The surface covered by this nanobody was a mostly helical patch on a bacterial Rrf2 family transcriptional regulator, where alanines and leucines lay among positively charged arginines.

Target sequence: MNTSSRFTVGIHILTLLAYGGGEAMTSEYMAGSVNTNPVVIRRLLSLLRAARLVTSQGGPGGGWQLARPARGITLRDVYLATEGNTLFPMHPNAPNPRCPVGSTIQSALSGHFDDARHALEQQLGQTTIADLVQEVKTQPR

Starting nanobody: QVQLQESGGGLVQAGGSLRLSCAASGSSLYDEARTWYRQAPGKQREWVATMGPGGTTWYASSVEGRFTLSRDNAKNTVYLQMNSLKPEDTAVYYCNLEGIDPDYWGQGTQVTVSS

This is the structural model for those sequences.
Amino acid sequence: MNTSSRFTVGIHILTLLAYGGGEAMTSEYMAGSVNTNPVVIRRLLSLLRAARLVTSQGGPGGGWQLARPARGITLRDVYLATEGNTLFPMHPNAPNPRCPVGSTIQSALSGHFDDARHALEQQLGQTTIADLVQEVKTQPR
Amino acid sequence: QVQLQESGGGLVQAGGSLRLSCAASGSSLYDEARTWYRQAPGKQREWVATMGPGGTTWYASSVEGRFTLSRDNAKNTVYLQMNSLKPEDTAVYYCNLEGIDPDYWGQGTQVTVSS
């Protein structure tokens, strides 16, 4: 299981949905493009739906589609839907509380790591799914 | 192998409050998304609120401002604080592990709001 790629695959899914002009797509079709198991795609679609980025419809012509226009979906939106707070994980063992560095280092780092996360999110907020569709359409083969 | 336990439901008068809990166990999965759904008798299950893996929250318009998600990562538990409850909030409330096992549903917890 590769949960570390949820962000990238989520972007791929939304870009496919936007590239297709808003037509509903099946998880099986998207799994073919991503080159992965449809179960993986359905799990990601449930996360994206929970974040209100996609919707689903049943029946003939059913499938998945964007919940809002691609120009209104940023890479930050996908990041928040798919990634946790563990960009820079702390060491799993508690540091030695009898050491002045050990007793304070994780608290001291937390503010700096929050600032780095906010800067990452700010950068991701500058690119939309619509921007990626345009880049895909203009890439040389 | 991942287990969910919903709790905290009950009978409450309109205007009252309840806090629901969604505890997960059976895996060391950390910061996974949790979604609350509810189902009233004879109706389809409807989305209520989501806490994403990083703690971002989203709410259905029918509950926004009245319901609040929070979490305790040490206990692997997400809470739904329900204030200003209305009879229309009467339903069985279910928690789901989005991204892990979206097809798994527990027994849920009954919330009944009397007028």

All structures here were predicted, and every change in binding was computed from them rather than measured. Residues are numbered sequentially along each chain, without an antibody scheme.

At the start, the nanobody's CDR1 loop reached target Arg6 through a salt bridge from Glu32. CDR2 covered target Ala50, Ala51 and the stretch from Leu80 to Asn85, while framework Trp47 rested against target Arg52. CDR3 followed the target helix from Arg43 to Ala50. Each variant was made from the working design, the best nanobody so far, and compared with it.

## Variant 1: position 100

Ile100Phe made predicted binding stronger. In CDR3, Ile100 had hydrogen-bonded through its backbone to target Arg43, whereas the phenylalanine only grazed target Arg43 and Ser46. Its neighbours changed too: binder Gly99 gained a backbone hydrogen bond to target Arg43, binder Asp101 settled against target Arg42 in a salt bridge, and binder Pro102 lost its packing with target Ser46. The benefit probably came from a resettled loop more than from the ring's own contacts. The mutation was carried forward.

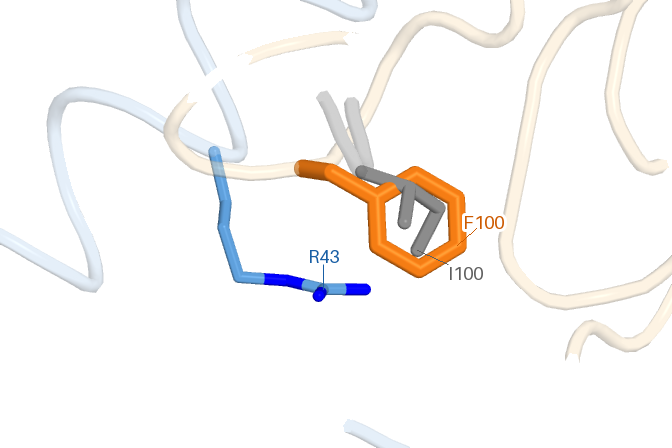
Ile100Phe near target Arg43, with the old binder laid onto the new pose, the old side chain gray, the new one orange and the target blue. Here and below, any dashes link polar atoms that lie close in one sampled model; a bond that most other predictions lack is treated as absent in the text.

## Variant 2: positions 98, 99 and 103

With Glu98Leu + Gly99Asn + Asp103Tyr, predicted binding was far weaker. Binder Glu98 and Asp103 had formed salt bridges with target Arg49, and the binder's Gly99 backbone had bonded to target Arg43 and Ser46. The variant could not be placed reliably, plausibly because CDR3 no longer offered that arginine an acidic partner. The working design was retained.

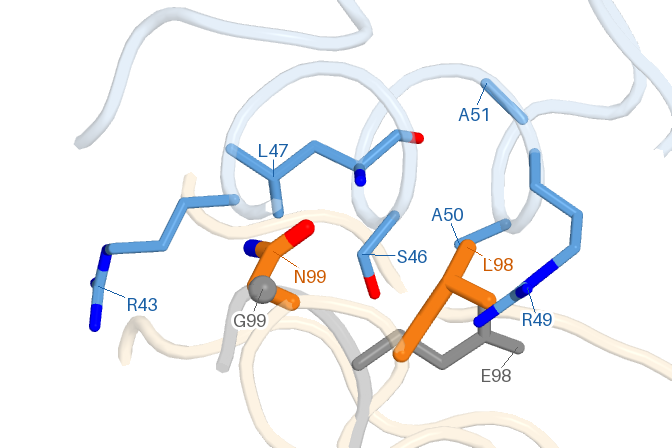
Glu98Leu + Gly99Asn laid onto the earlier pose, near target Arg43, Ser46 and Arg49.

## Variant 3: positions 30, 35 and 100

Tyr30Arg + Thr35Ser + Phe100Met was expected to be a much weaker binder. In CDR1, the Tyr30 backbone had bonded to target Arg6, while the other mutated residues had made only light contact. No dependable complex emerged. An added positive charge may have suited this basic surface poorly, but the old contacts did not explain so large a loss.

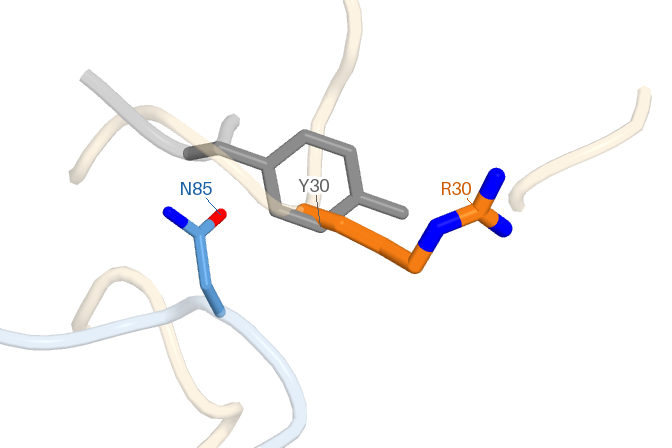
Tyr30Arg shown with target Asn85.

## Variant 4: position 101

Asp101Lys alone made predicted binding far weaker. The aspartate had paired with target Arg42, but the lysine found no lasting partner, and binder Asp103 also lost its hydrogen bond to target Ser46. Reversing the charge probably turned attraction into repulsion and disturbed the neighbouring part of CDR3. Asp101 stayed in the working design.

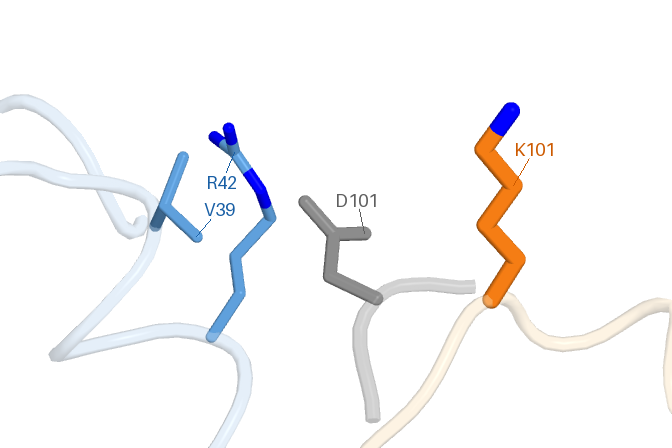
Asp101Lys shown with target Val39 and Arg42.

## Variant 5: positions 31, 98 and 103

Predicted binding weakened sharply with Asp31Glu + Glu98Ser + Asp103Ser. Binder Asp31 had only brushed target Arg6, whereas the mutated CDR3 acids had held target Arg49. No binding arrangement was predicted with confidence. Serine can hydrogen-bond but is short and neutral, so polarity without charge may have been insufficient.

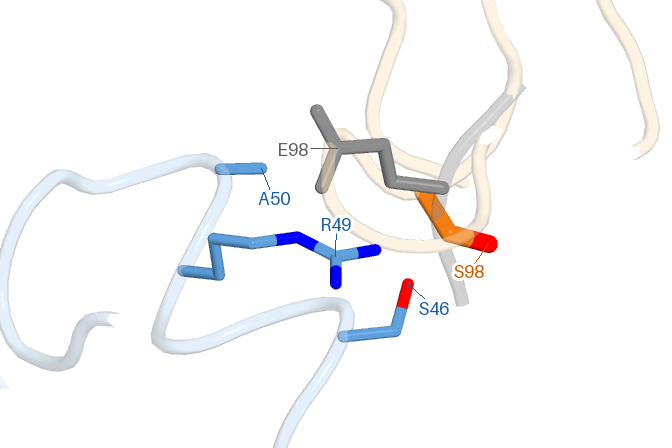
Glu98Ser laid onto the earlier pose, beside target Ser46, Arg49 and Ala50.

## Variant 6: positions 30, 54 and 103

Tyr30His + Gly54Tyr + Asp103Leu gave much weaker predicted binding. In CDR2, Gly54 had made a backbone-to-backbone hydrogen bond with target Glu83, a close approach that tyrosine might obstruct. The leucine also removed a charge facing target Arg49. With the variant's placement uncertain, neither effect could be separated from the change beside target Arg6 in CDR1.

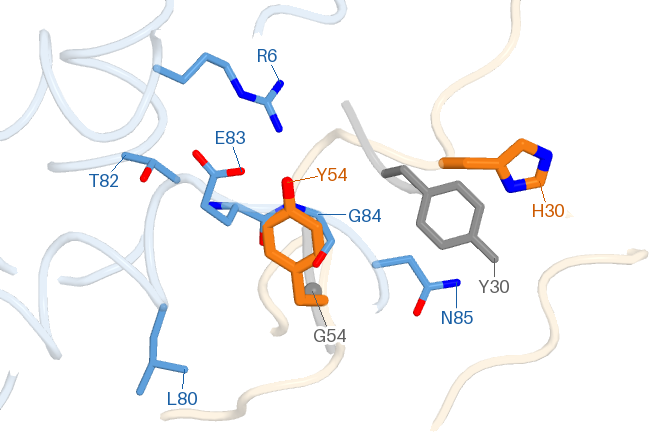
Gly54Tyr + Tyr30His laid onto the earlier pose, with target Arg6, Glu83 and Asn85.

## Variant 7: position 58

The Trp58Arg variant was expected to bind far more weakly. This CDR2 tryptophan had lain against target Ala51 and Leu80, and without it the nanobody had no reliable placement. A broad indole ring can bury such nonpolar side chains, a job that flexible, charged arginine probably did poorly. The tryptophan was kept.

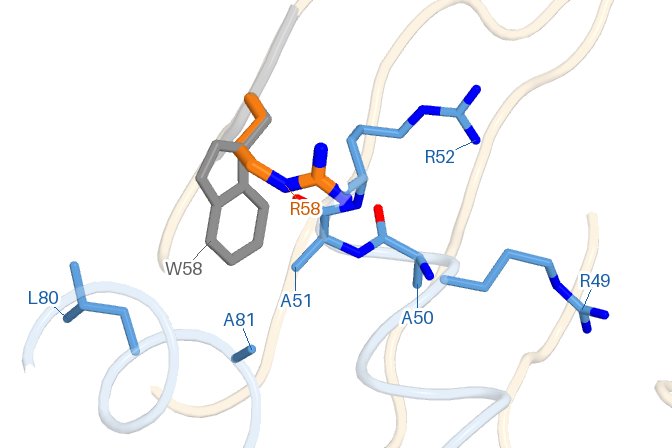
Trp58Arg laid onto the earlier pose, near target Ala51, Arg52 and Leu80.

## Variant 8: positions 35, 53 and 98

For Thr35Ile + Pro53Ser + Glu98Gln, predicted binding was much weaker. Binder Thr35 had skimmed target Ala50, and binder Pro53 had lightly met a patch including target Leu80 to Gly84. The new interface could not be defined. Serine may have loosened CDR2, while glutamine kept the shape of binder Glu98 but lacked its charge for target Arg49.

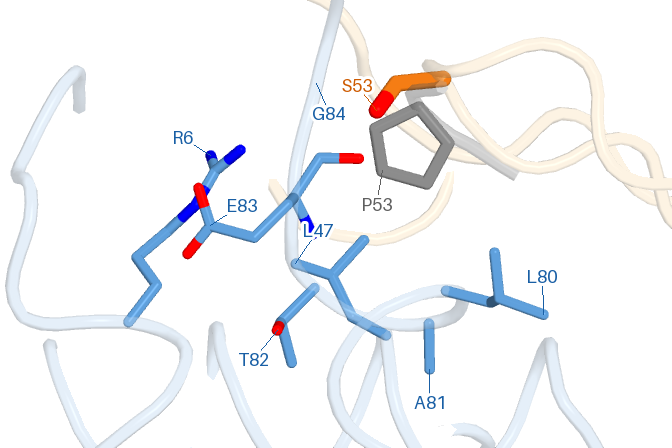
Pro53Ser laid onto the earlier pose, with target Leu47 and Leu80 to Gly84.

## Variant 9: positions 30, 31 and 100

Tyr30Ser + Asp31Leu + Phe100Val was expected to be a stronger binder. The backbone hydrogen bond to target Arg6 passed from binder position 30 to Leu31, leaving the new serine without a persistent contact. Valine touched target Arg43 and Ser46 as lightly as phenylalanine had, and binder Gly99 lost its bond to target Arg43. CDR1 may have sat more comfortably, but the contacts did not clearly explain the gain, and no single mutation could be credited. All three entered the working design.

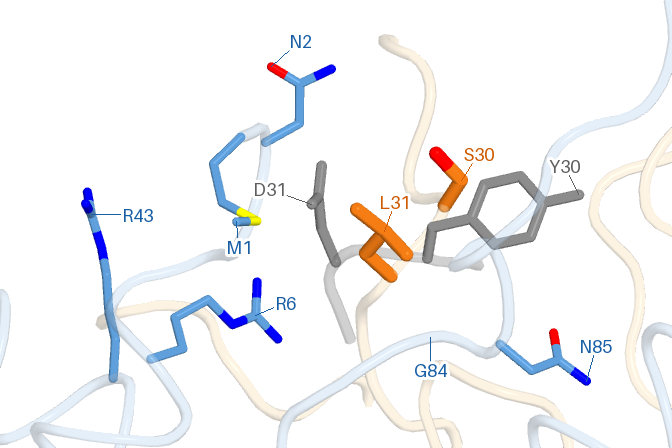
Asp31Leu + Tyr30Ser shown with target Arg6, Arg43, Gly84 and Asn85.

## Variant 10: position 103

On its own, Asp103Leu left predicted binding far weaker. The aspartate had hydrogen-bonded to target Ser46 and formed a salt bridge with target Arg49. Leucine could do neither, and no trustworthy complex was predicted. This suggested that losing the same carboxylate had contributed to the results of variants 2, 5 and 6.

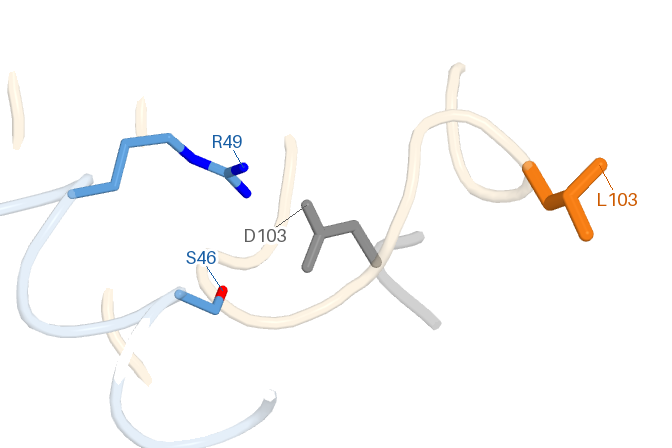
Asp103Leu laid onto the earlier pose, beside target Ser46 and Arg49.

## Variant 11: positions 31, 53 and 98

Leu31Ile + Pro53Ala + Glu98Asp greatly weakened predicted binding. In the working design, Pro53 rested against target Ala81 and Thr82, and Glu98 against target Ser46 and Ala50. The variant's contacts could not be assigned. Aspartate preserved the charge, so its shorter reach may have mattered, as might the missing proline ring or the altered branching in CDR1.

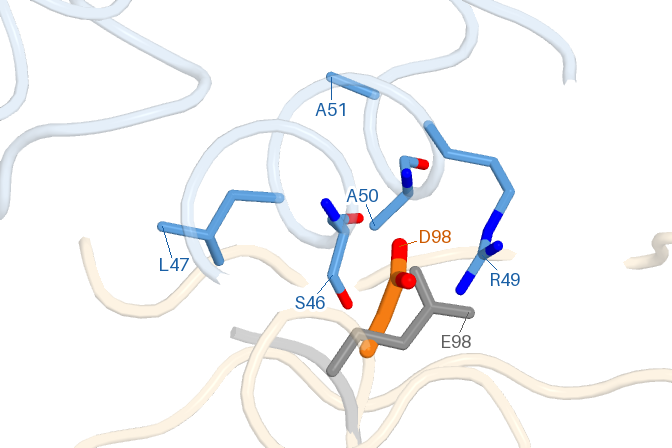
Glu98Asp laid onto the earlier pose, near target Ser46, Arg49 and Ala50.

## Variant 12: positions 98, 99 and 101

A much weaker binder was expected from Glu98Leu + Gly99Tyr + Asp101Tyr. Binder Gly99 had offered its backbone to target Ser46, and binder Asp101 its charge to target Arg42. The variant found no convincing fit, perhaps because the mutations both crowded the helix and stripped acids from CDR3.

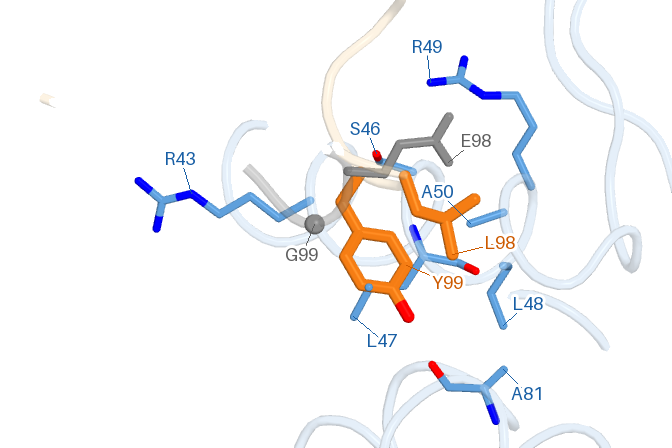
Glu98Leu + Gly99Tyr laid onto the earlier pose, with target Arg43, Ser46 and Ala50.

## Variant 13: positions 56, 101 and 103

Predicted binding was far weaker after Thr56Gly + Asp101Glu + Asp103Tyr. Glycine removed a CDR2 side chain that had leaned on target Leu80, glutamate lengthened the acid facing target Arg42, and tyrosine replaced the acid facing target Arg49. The resulting geometry was uncertain. Given variant 10, the last change might have been enough, so the glutamate could not be judged separately.

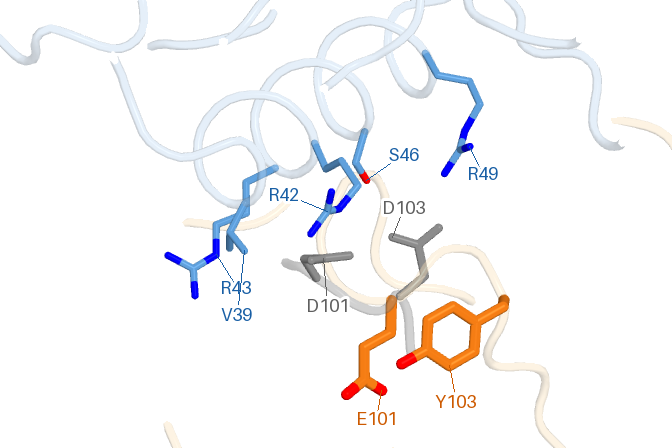
Asp101Glu + Asp103Tyr laid onto the earlier pose, near target Arg42, Ser46 and Arg49.

## Variant 14: positions 54, 98 and 99

Gly54Thr + Glu98Val + Gly99Tyr was expected to bind much more weakly. Binder Gly54 had lain lightly beside target Glu83 and Gly84, and the mutated CDR3 residues had met target Ser46. No reliable orientation was found. Glycine permits tight turns and close approaches, which the larger replacements may have prevented.

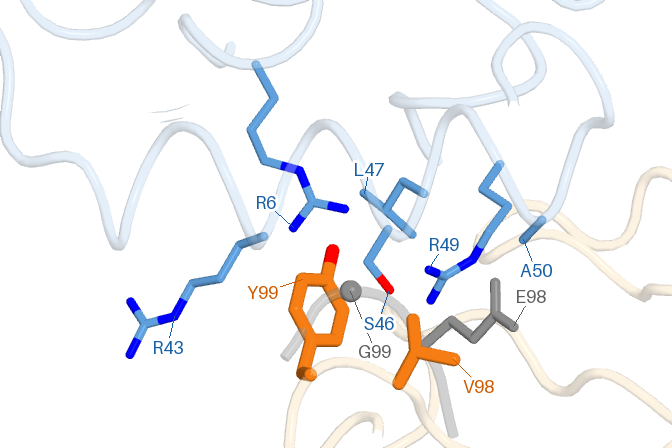
Gly99Tyr + Glu98Val laid onto the earlier pose, beside target Arg43, Ser46 and Ala50.

## Variant 15: positions 31, 56 and 98

With Leu31Glu + Thr56Phe + Glu98Met, predicted binding fell steeply. The original residues had contacted target Arg6, Leu80 and the helix around Ser46, respectively, but the new contacts were unresolved. Phenylalanine may have been too bulky, or the CDR3 acid may have been missed. Any attraction between the new glutamate and target Arg6 did not compensate.

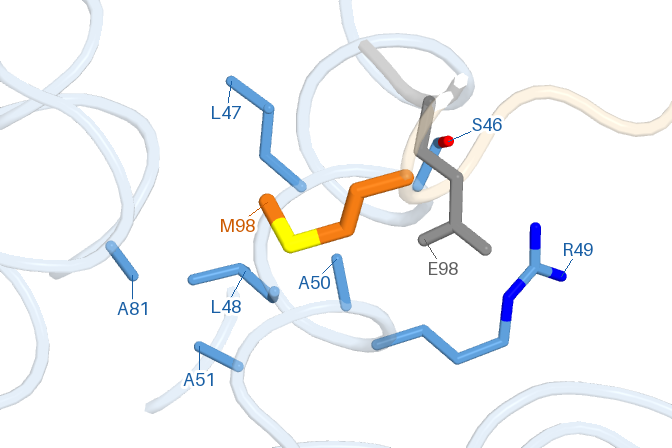
Glu98Met laid onto the earlier pose, with target Ser46, Arg49 and Ala50.

## Variant 16: positions 31, 53 and 99

Leu31Phe + Pro53Ile + Gly99Phe produced far weaker predicted binding. Binder Leu31 and Gly99 had bonded through their backbones to target Arg6 and Ser46, respectively, and the proline had fitted against target Ala81 and Thr82. The variant could not be confidently positioned, possibly because larger side chains held the loops away from the surface.

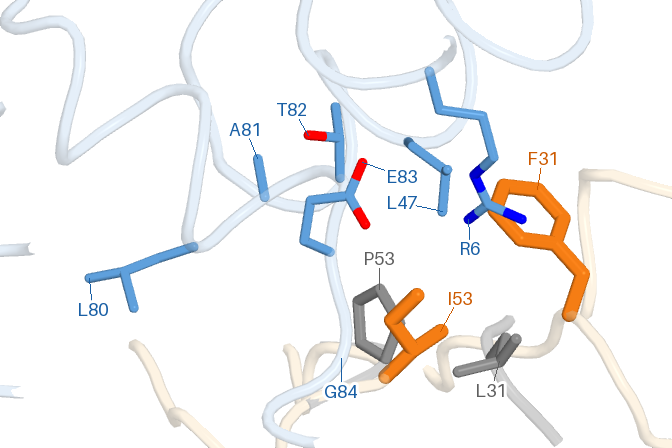
Pro53Ile + Leu31Phe laid onto the earlier pose, near target Arg6, Ala81 and Thr82.

## The resulting design

The best design overall was variant 9, which differed from the start by Tyr30Ser + Asp31Leu + Ile100Val and was expected to be a far stronger binder.

Final nanobody: QVQLQESGGGLVQAGGSLRLSCAASGSSLSLEARTWYRQAPGKQREWVATMGPGGTTWYASSVEGRFTLSRDNAKNTVYLQMNSLKPEDTAVYYCNLEGVDPDYWGQGTQVTVSS

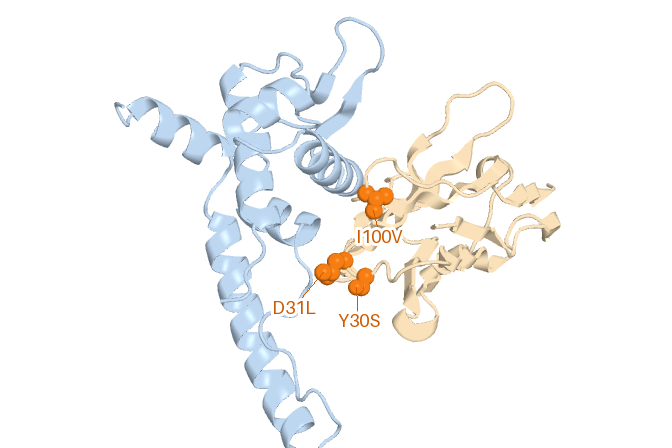
The final complex, with the target pale blue, the binder pale orange and the side chains that differ from the start as orange spheres.

The predictions favored an acidic CDR3 against the target's basic helix, with binder Asp101 meeting target Arg42 and binder Asp103 meeting target Ser46 and Arg49. They also favored a broad aromatic side chain, binder Trp58, over target Ala51 and Leu80. Single mutations supported each of these preferences. Binder Trp47 and Thr50 kept their contacts with target Arg52 and Ala50 but were never varied.

Less directly, the combined mutations argued for keeping the binder's long acidic Glu98, rigid Pro53, modest Thr56 and small Gly54 and Gly99. Room for improvement lay at binder positions 30, 31 and 100, where contact was light or made through the backbone, and where serine, leucine and valine did best together. The changes to avoid, by these predictions, were removing or reversing the CDR3 negative charges, putting a positive charge over the nonpolar patch and, more tentatively, adding bulk where the loops ran close to the target.